# Changing a nanobody against a BrnT family toxin

The target is a BrnT family toxin from Pseudomonadota.

Target sequence: MKDEANKAKHGLPLDLGSEVFDGPFIEEQDDRKDYGETRFVATGPVASLADRICVVVYTWRDAKRRLISFRKANDEEIARYRNSHP

Starting nanobody, numbered sequentially rather than by an antibody scheme: QVQLQESGGGLVQPGGSLRLSCAASGFTFSNYHMYWVRQAPEKGLEWVSTINPSGGKIYYKDSVKGRFTVSRDNAKNTLYLQMNSLKPEDAAQYYCARDGREEEGPGDELYRGQGTQVTVSS

Predicted structure:
């Protein structure tokens, strides 16, 4: 399942990624390759992880987000978020 | 209480244009990403566009790129969708939406208004 693959790769359950959308976040389209669908990368704090800045990748399925991957943000991603949200 | 009220729908011929508006109240509009979603008869809801809080980042479903333009006026708490070169497949109920933060359900579900109907017929 996608949760188990995300735990194996990033050490986090995928469904925690939905918490990014509970607060302020920044978002960009992910066009690094042709996935056959439009994907987005959102960055923001995750309350269940003590507001750690995290990154979630998702696509729209109908009007609902389907999460693809979820991980902690690296230093550059944290800086980008904080510059947008001092 | 959060309210989203869409307007501006109607009947147009293929190739025509419409401008939809969404009046928002009950929350700090300028803090939220806003969305347009649509639903054609007997189909599920479909994401159409996203605009970030400042209006500086805008994304579209591929089939509407170049024809639809989303914008927002944070001083008026209003979201807009300019639809040009309308096609029969664009006919749908169009909804203004916000990320749901006060709902009992999952936190990433969209909270949407009542919608406005767009009909495209020759």
């Amino acid at each position: 399942m996608k949760d188990e693959a995300n735990k194996a790769k990033h050490g986090l359950p995928l469904d925690l990624g939905s918490e990014v959308f509970d607060g302020p976040f920044i978002e960009e389209q992910d066009d690094r390759k042709d996935y056959g669908e439009t994907r987005f990368v959102a960055t923001g704090p995750v309350a269940s992880l003590a507001d750690r800045i995290c990154v979630v990748v998702y696509t729209w399925r109908d009007a609902k987000r389907r999460l693809i991957s979820f991980r902690k943000a690296n230093d550059e991603e944290i800086a980008r978020y904080r510059n947008s949200h001092p | 209480q959060v309210q989203l009220q869409e307007s501006g729908g109607g009947l147009v011929q293929p190739g025509g244009s419409l401008r939809l508006s969404c009046a928002a109240s009950g929350f700090t509009f300028s803090n939220y990403h806003m969305y347009w979603v649509r639903q054609a008869p007997e189909k599920g809801l479909e994401w159409v566009s996203t605009i970030n809080p400042s209006g500086g980042k805008i994304y579209y479903k591929d089939s509407v790129k170049g024809r639809f333009t989303v914008s927002r006026d944070n001083a008026k708490n209003t979201l807009y969708l300019q639809m040009n070169s309308l096609k029969p497949e664009d006919a749908a109920q169009y909804y203004c939406a916000r990320d749901g933060r006060e709902e009992e359900g999952p936190g990433d579900e969209l909270y949407r208004g009542q919608g406005t109907q767009v009909t495209v017929s020759s």

All structures and outcomes here are computed predictions, not measurements, and real binding may differ.

## Variant 1

Q: With H to Y at position 33, does the binder retain, exceed or fall short of the starting design's binding?

A: It is predicted to fall far short. H33, in the binder's CDR1 loop, rests against target F25, and with tyrosine no reliable complex emerges. The larger ring may not fit there.

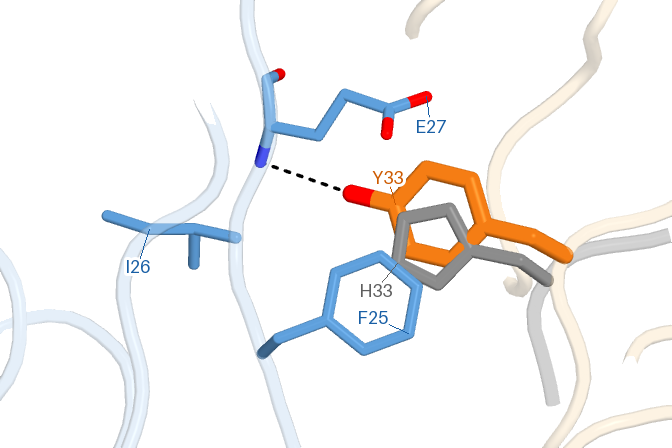
H to Y at position 33, with the old side chain gray, the new one orange, and target F25, I26 and E27 blue. Each close-up shows one of several predicted models, with close polar atoms joined by dashes; a bond that most other predictions lack is treated as absent in the text.

## Variant 2

Q: Does D to I at position 99 favour or disfavour binding?

A: It strongly disfavours predicted binding. Binder D99, in CDR3, touches target F25 and forms a salt bridge with target R65. Isoleucine has no charge to pair with arginine, which may be why its binding mode is uncertain.

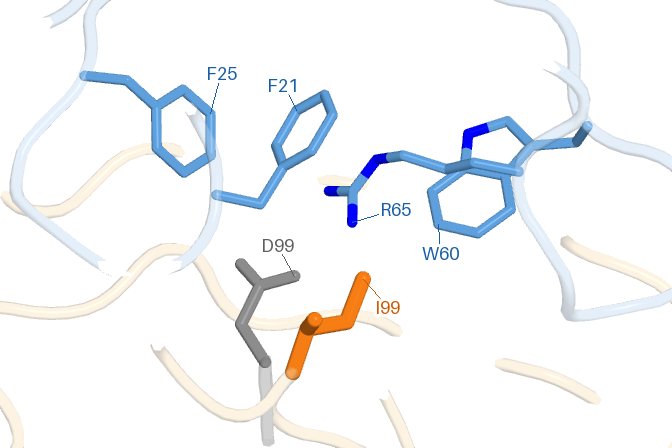
D to I at position 99, with target F21, F25, W60 and R65.

## Variant 3

Q: After D to L at position 99, how well does the nanobody bind?

A: Probably much less well than before. Leucine also leaves the binder without a convincing placement. Hydrophobic bulk near target F25 apparently cannot replace the salt bridge to target R65.

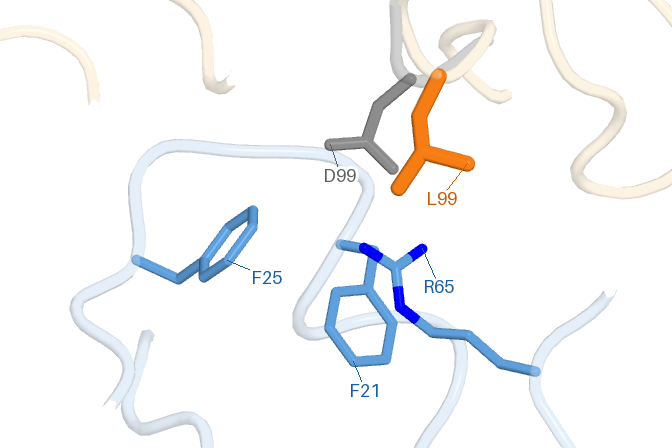
D to L at position 99, with target F21, F25 and R65.

## Variant 4

Q: What verdict would you give H to V at position 33 together with E to Q at position 109?

A: Unfavourable; predicted binding drops sharply. Valine removes the ring lying against target F25, while glutamine neutralises a CDR3 residue that only grazes target K64. The resulting complex is uncertain, and neither change can be blamed alone.

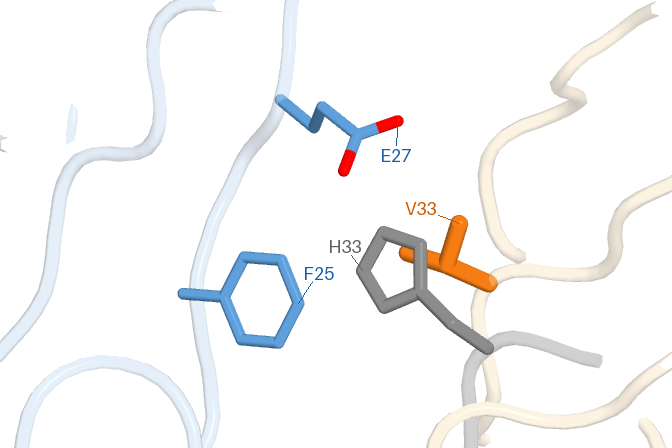
H to V at position 33, with target F25 and E27.

## Variant 5

Q: Does L to Q at position 110 retain, exceed or fall short of the current lead's binding?

A: It is expected to fall well short. Binder L110, in CDR3, lies against target W60, and the glutamine variant finds no dependable fit. A polar amide probably suits that aromatic surface poorly.

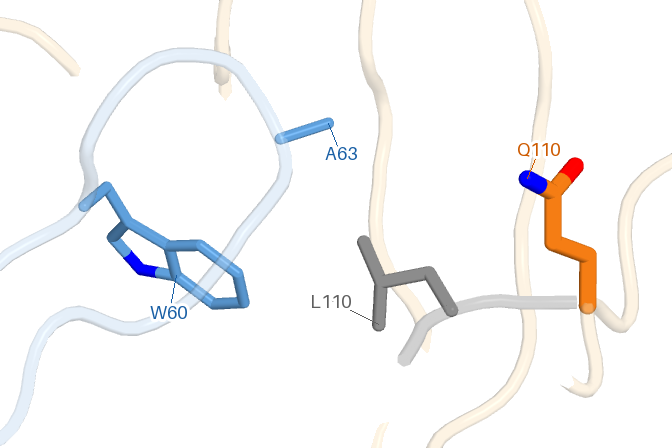
L to Q at position 110, with target W60 and A63.

## Variant 6

Q: Is binding favoured or disfavoured by E to R at position 102?

A: It is predicted to be favoured. Binder E102, in CDR3, has no consistent partner, whereas R102 just reaches target E19. So light a contact explains little, but a positive charge plausibly suits the acidic target helix carrying E19 and D22. This variant becomes the current lead.

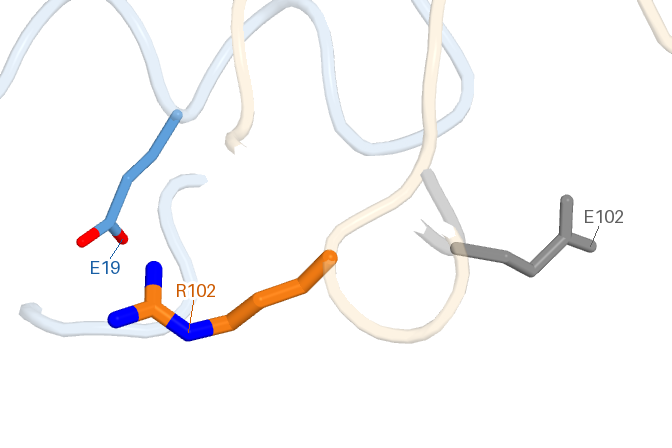
E to R at position 102, with target E19.

## Variant 7

Q: How well does the nanobody bind after Y to R at position 35?

A: Probably far less well. Binder Y35, in CDR1, sits against target W60 and hydrogen-bonds to target R65. Arginine yields no trustworthy complex, perhaps because it removes the ring and brings two positive charges together.

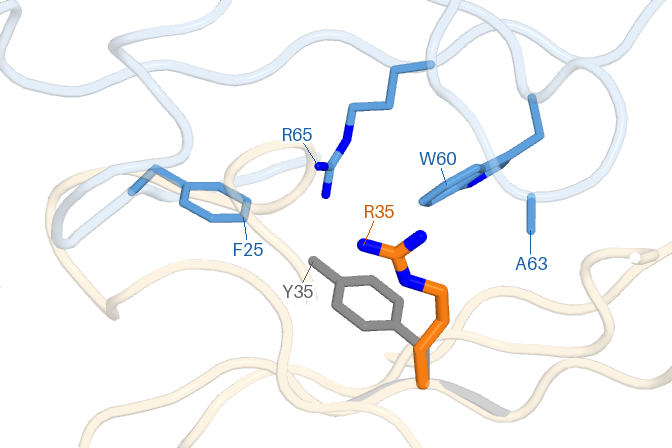
Y to R at position 35, with target F25, W60, A63 and R65.

## Variant 8

Q: What is your verdict on H to L at position 33?

A: Unfavourable; modelled binding falls steeply. Leucine could in principle cover target F25 as histidine does, yet the binder has no clear placement. Histidine's flat shape or polar nitrogens may matter more than hydrophobicity.

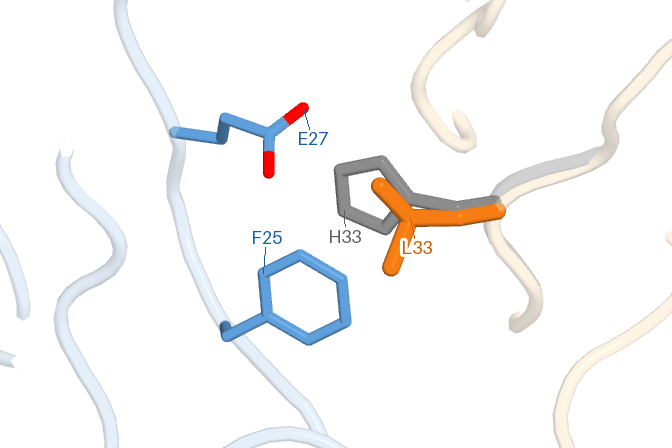
H to L at position 33, with target F25 and E27.

## Variant 9

Q: With Y to E at position 35, does binding match, exceed or fall short of the current lead's?

A: It falls far short in the prediction. Glutamate might seem a partner for target R65, but no credible complex results. Losing tyrosine's ring against target W60 and its well-placed hydroxyl is a likely cause.

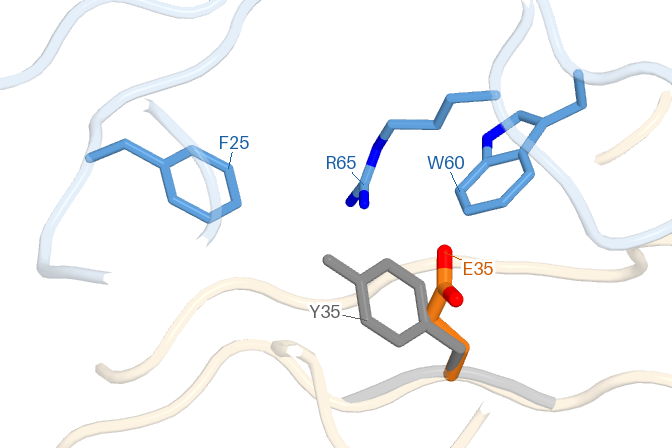
Y to E at position 35, with target F25, W60 and R65.

## Variant 10

Q: Does D to E at position 99 favour or disfavour binding?

A: It disfavours computed binding. E99 keeps the salt bridge to target R65 and adds contact with target F25, which D99 lacks in the current lead. Binder R101 also gains a hydrogen bond to the backbone of target F21. These contacts do not explain the decline, though the longer side chain may fit awkwardly.

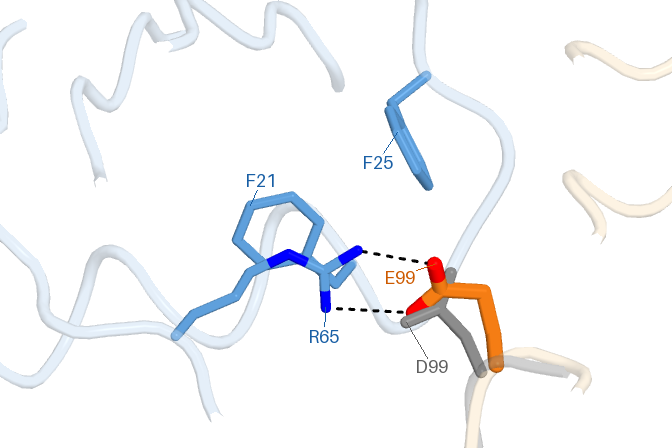
D to E at position 99, with target F21, F25 and R65.

## Variant 11

Q: After I to K at position 58 and E to L at position 109, how well does the nanobody bind?

A: Probably better than before. In the current lead, binder E109 forms a salt bridge with target K64; L109 instead settles against target W60. Meanwhile, binder L110 leaves W60 and binder V37 loses contact with target A63. Position 58, in CDR2, has no lasting contact before or after.

Leucine may cover the tryptophan more effectively from position 109, but the effects of the two changes cannot be separated. Both join R102 in the current lead.

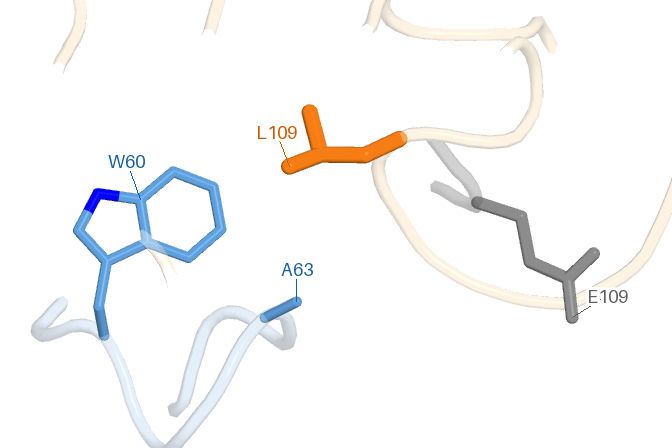
E to L at position 109, with target W60 and A63.

## Variant 12

Q: What verdict does G to W at position 100 earn?

A: Unfavourable; expected binding goes down. Either residue at this CDR3 position only brushes target F21 and D22. With tryptophan, binder D108 loses a salt bridge to target R65, and binder L109 comes away from target W60. Glycine's flexibility may let the loop make those contacts.

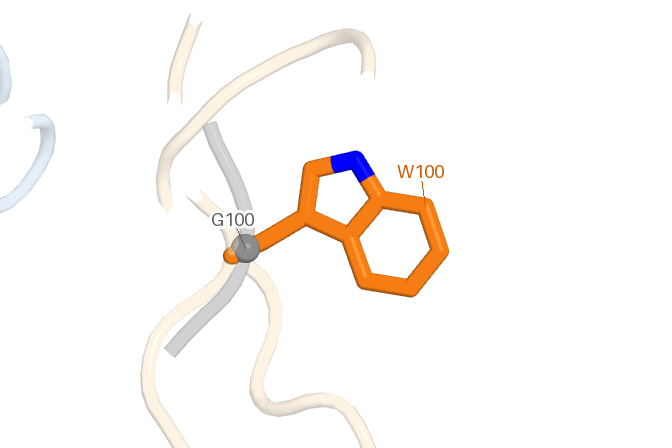
G to W at position 100, with no target residue near enough to draw.

## Variant 13

Q: With K to R at position 57 and L to E at position 109, does the binder retain, exceed or fall short of the current lead's binding?

A: It is predicted to fall short. Binder K57, in CDR2, forms a salt bridge with target E28, which R57 hardly touches. Position 109 trades contact with target W60 for a salt bridge to target K64. Binder L110 returns to W60 and binder R102 pairs with target D22, apparently without compensating. Either change could be responsible.

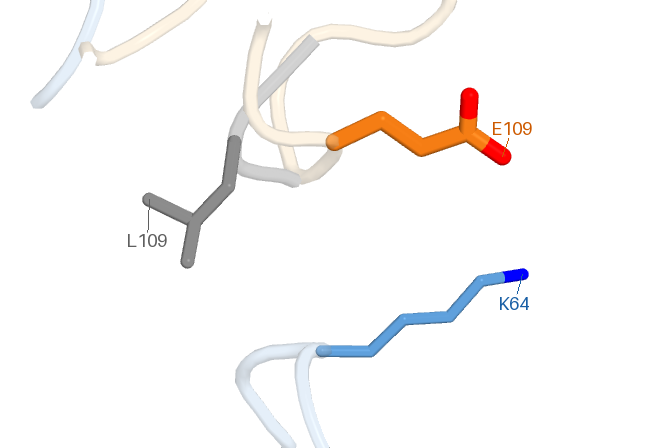
L to E at position 109, with target K64.

## Variant 14

Q: With K58 and L109 now in the binder, does D to E at position 99 favour or disfavour binding?

A: It heavily disfavours predicted binding. Both acids form the salt bridge to target R65, so the contacts do not account for the loss. Glutamate's poor showing in two backgrounds suggests that length matters alongside charge.

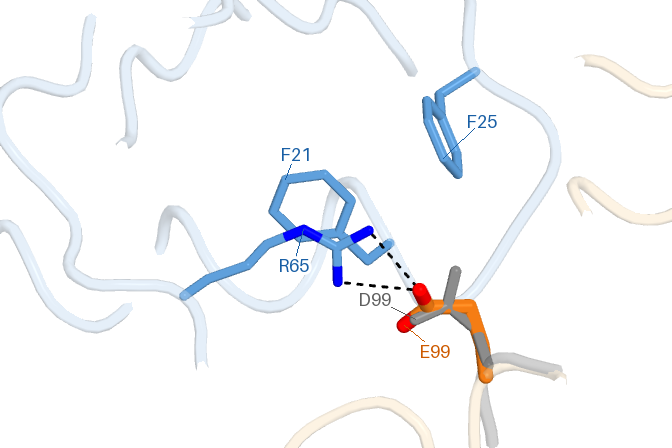
D to E at position 99, with target F21, F25 and R65.

## Variant 15

Q: After H to M at position 33, how well does the nanobody bind?

A: Probably much less well. A flexible chain replaces the ring against target F25, and the complex becomes uncertain. This again suggests a site suited to histidine's particular shape and polarity.

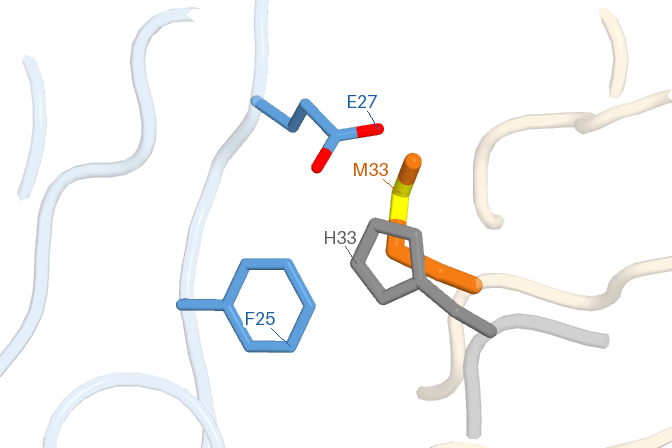
H to M at position 33, with target F25 and E27.

## Variant 16

Q: How would you judge Y to F at position 35?

A: Unfavourable; predicted binding drops greatly. Phenylalanine keeps the contact with target W60 but loses the hydrogen bond to target R65. Since only the hydroxyl is removed, that bond appears important.

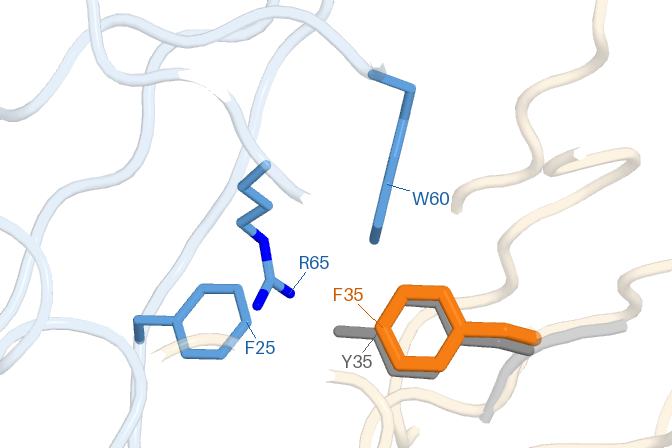
Y to F at position 35, with target F25, W60 and R65.

## Variant 17

Q: Does D to T at position 99 retain, exceed or fall short of the current lead's binding?

A: It is modelled to fall far short. Threonine merely skims target F21 and R65, and the salt bridge disappears. A small polar side chain seems insufficient without the negative charge.

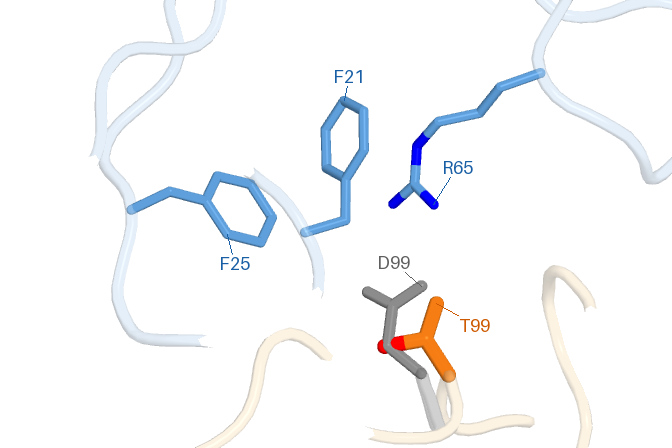
D to T at position 99, with target F21, F25 and R65.

## Variant 18

Q: Does Y to R at position 59 favour or disfavour binding?

A: It is expected to disfavour it strongly. Binder Y59, in CDR2, hydrogen-bonds to the backbone of target E27 and lies across target E28, Q29 and F40. Arginine gives no reliable arrangement despite the nearby acids, suggesting that the ring and hydroxyl matter more than charge.

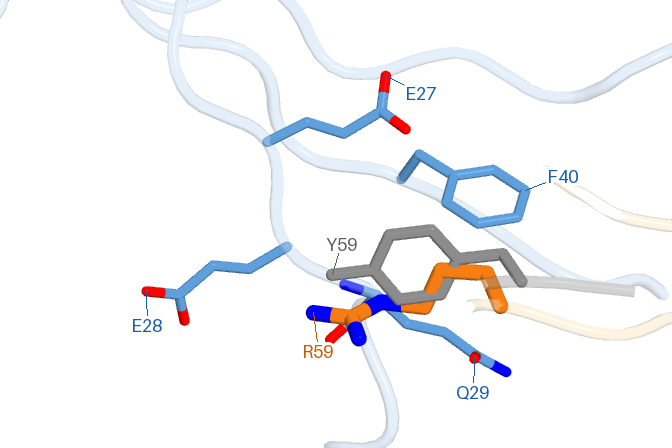
Y to R at position 59, with target E27, E28, Q29 and F40.

## The resulting design

The best design is variant 11, carrying I to K at position 58, E to R at position 102 and E to L at position 109. Its predicted binding is far better than the starting design's, with moderate confidence in the modelled interface.

Final sequence: QVQLQESGGGLVQPGGSLRLSCAASGFTFSNYHMYWVRQAPEKGLEWVSTINPSGGKKYYKDSVKGRFTVSRDNAKNTLYLQMNSLKPEDAAQYYCARDGRREEGPGDLLYRGQGTQVTVSS

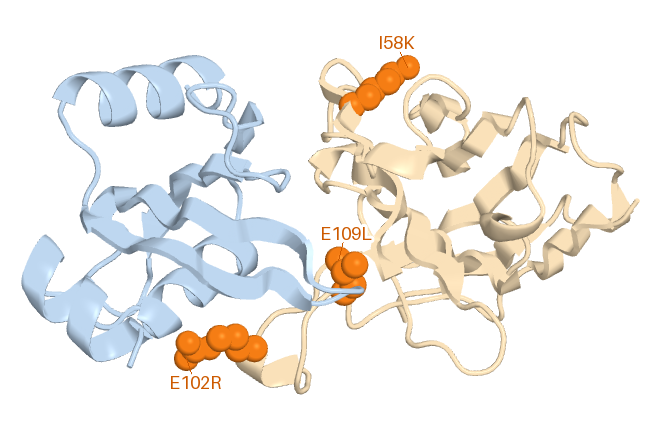
The whole final complex, with the target pale blue, the binder pale orange and the changed side chains as orange spheres.

## What this target wants

The predictions favour a binder built around target W60 and R65. Binder Y35 engages both, using its ring and hydroxyl. Binder D99 and D108 form salt bridges with R65, while binder W47 and L109 offer W60 hydrophobic surface. In the binder's framework, L45 and W47 make backbone hydrogen bonds with target A63 and D62 respectively. Positions 45, 47 and 108 are never varied, so their preferences are untested.

Around this core, the predictions favour histidine at 33 against target F25, tyrosine at 59 along the target strand from E27 to Q29, and flexible glycine at 100. They also favour arginine at 102, which in the final complex forms a salt bridge with target E19 and touches target D22. Support for binder K57, K58 and L109 comes only from paired changes.

The predictions argue against replacing binder H33 with a larger ring or a hydrophobic chain, removing the hydroxyl at 35, and lengthening or neutralising the acid at 99. They likewise disfavour arginine at 59, tryptophan at 100 and, in the starting design, glutamine at 110.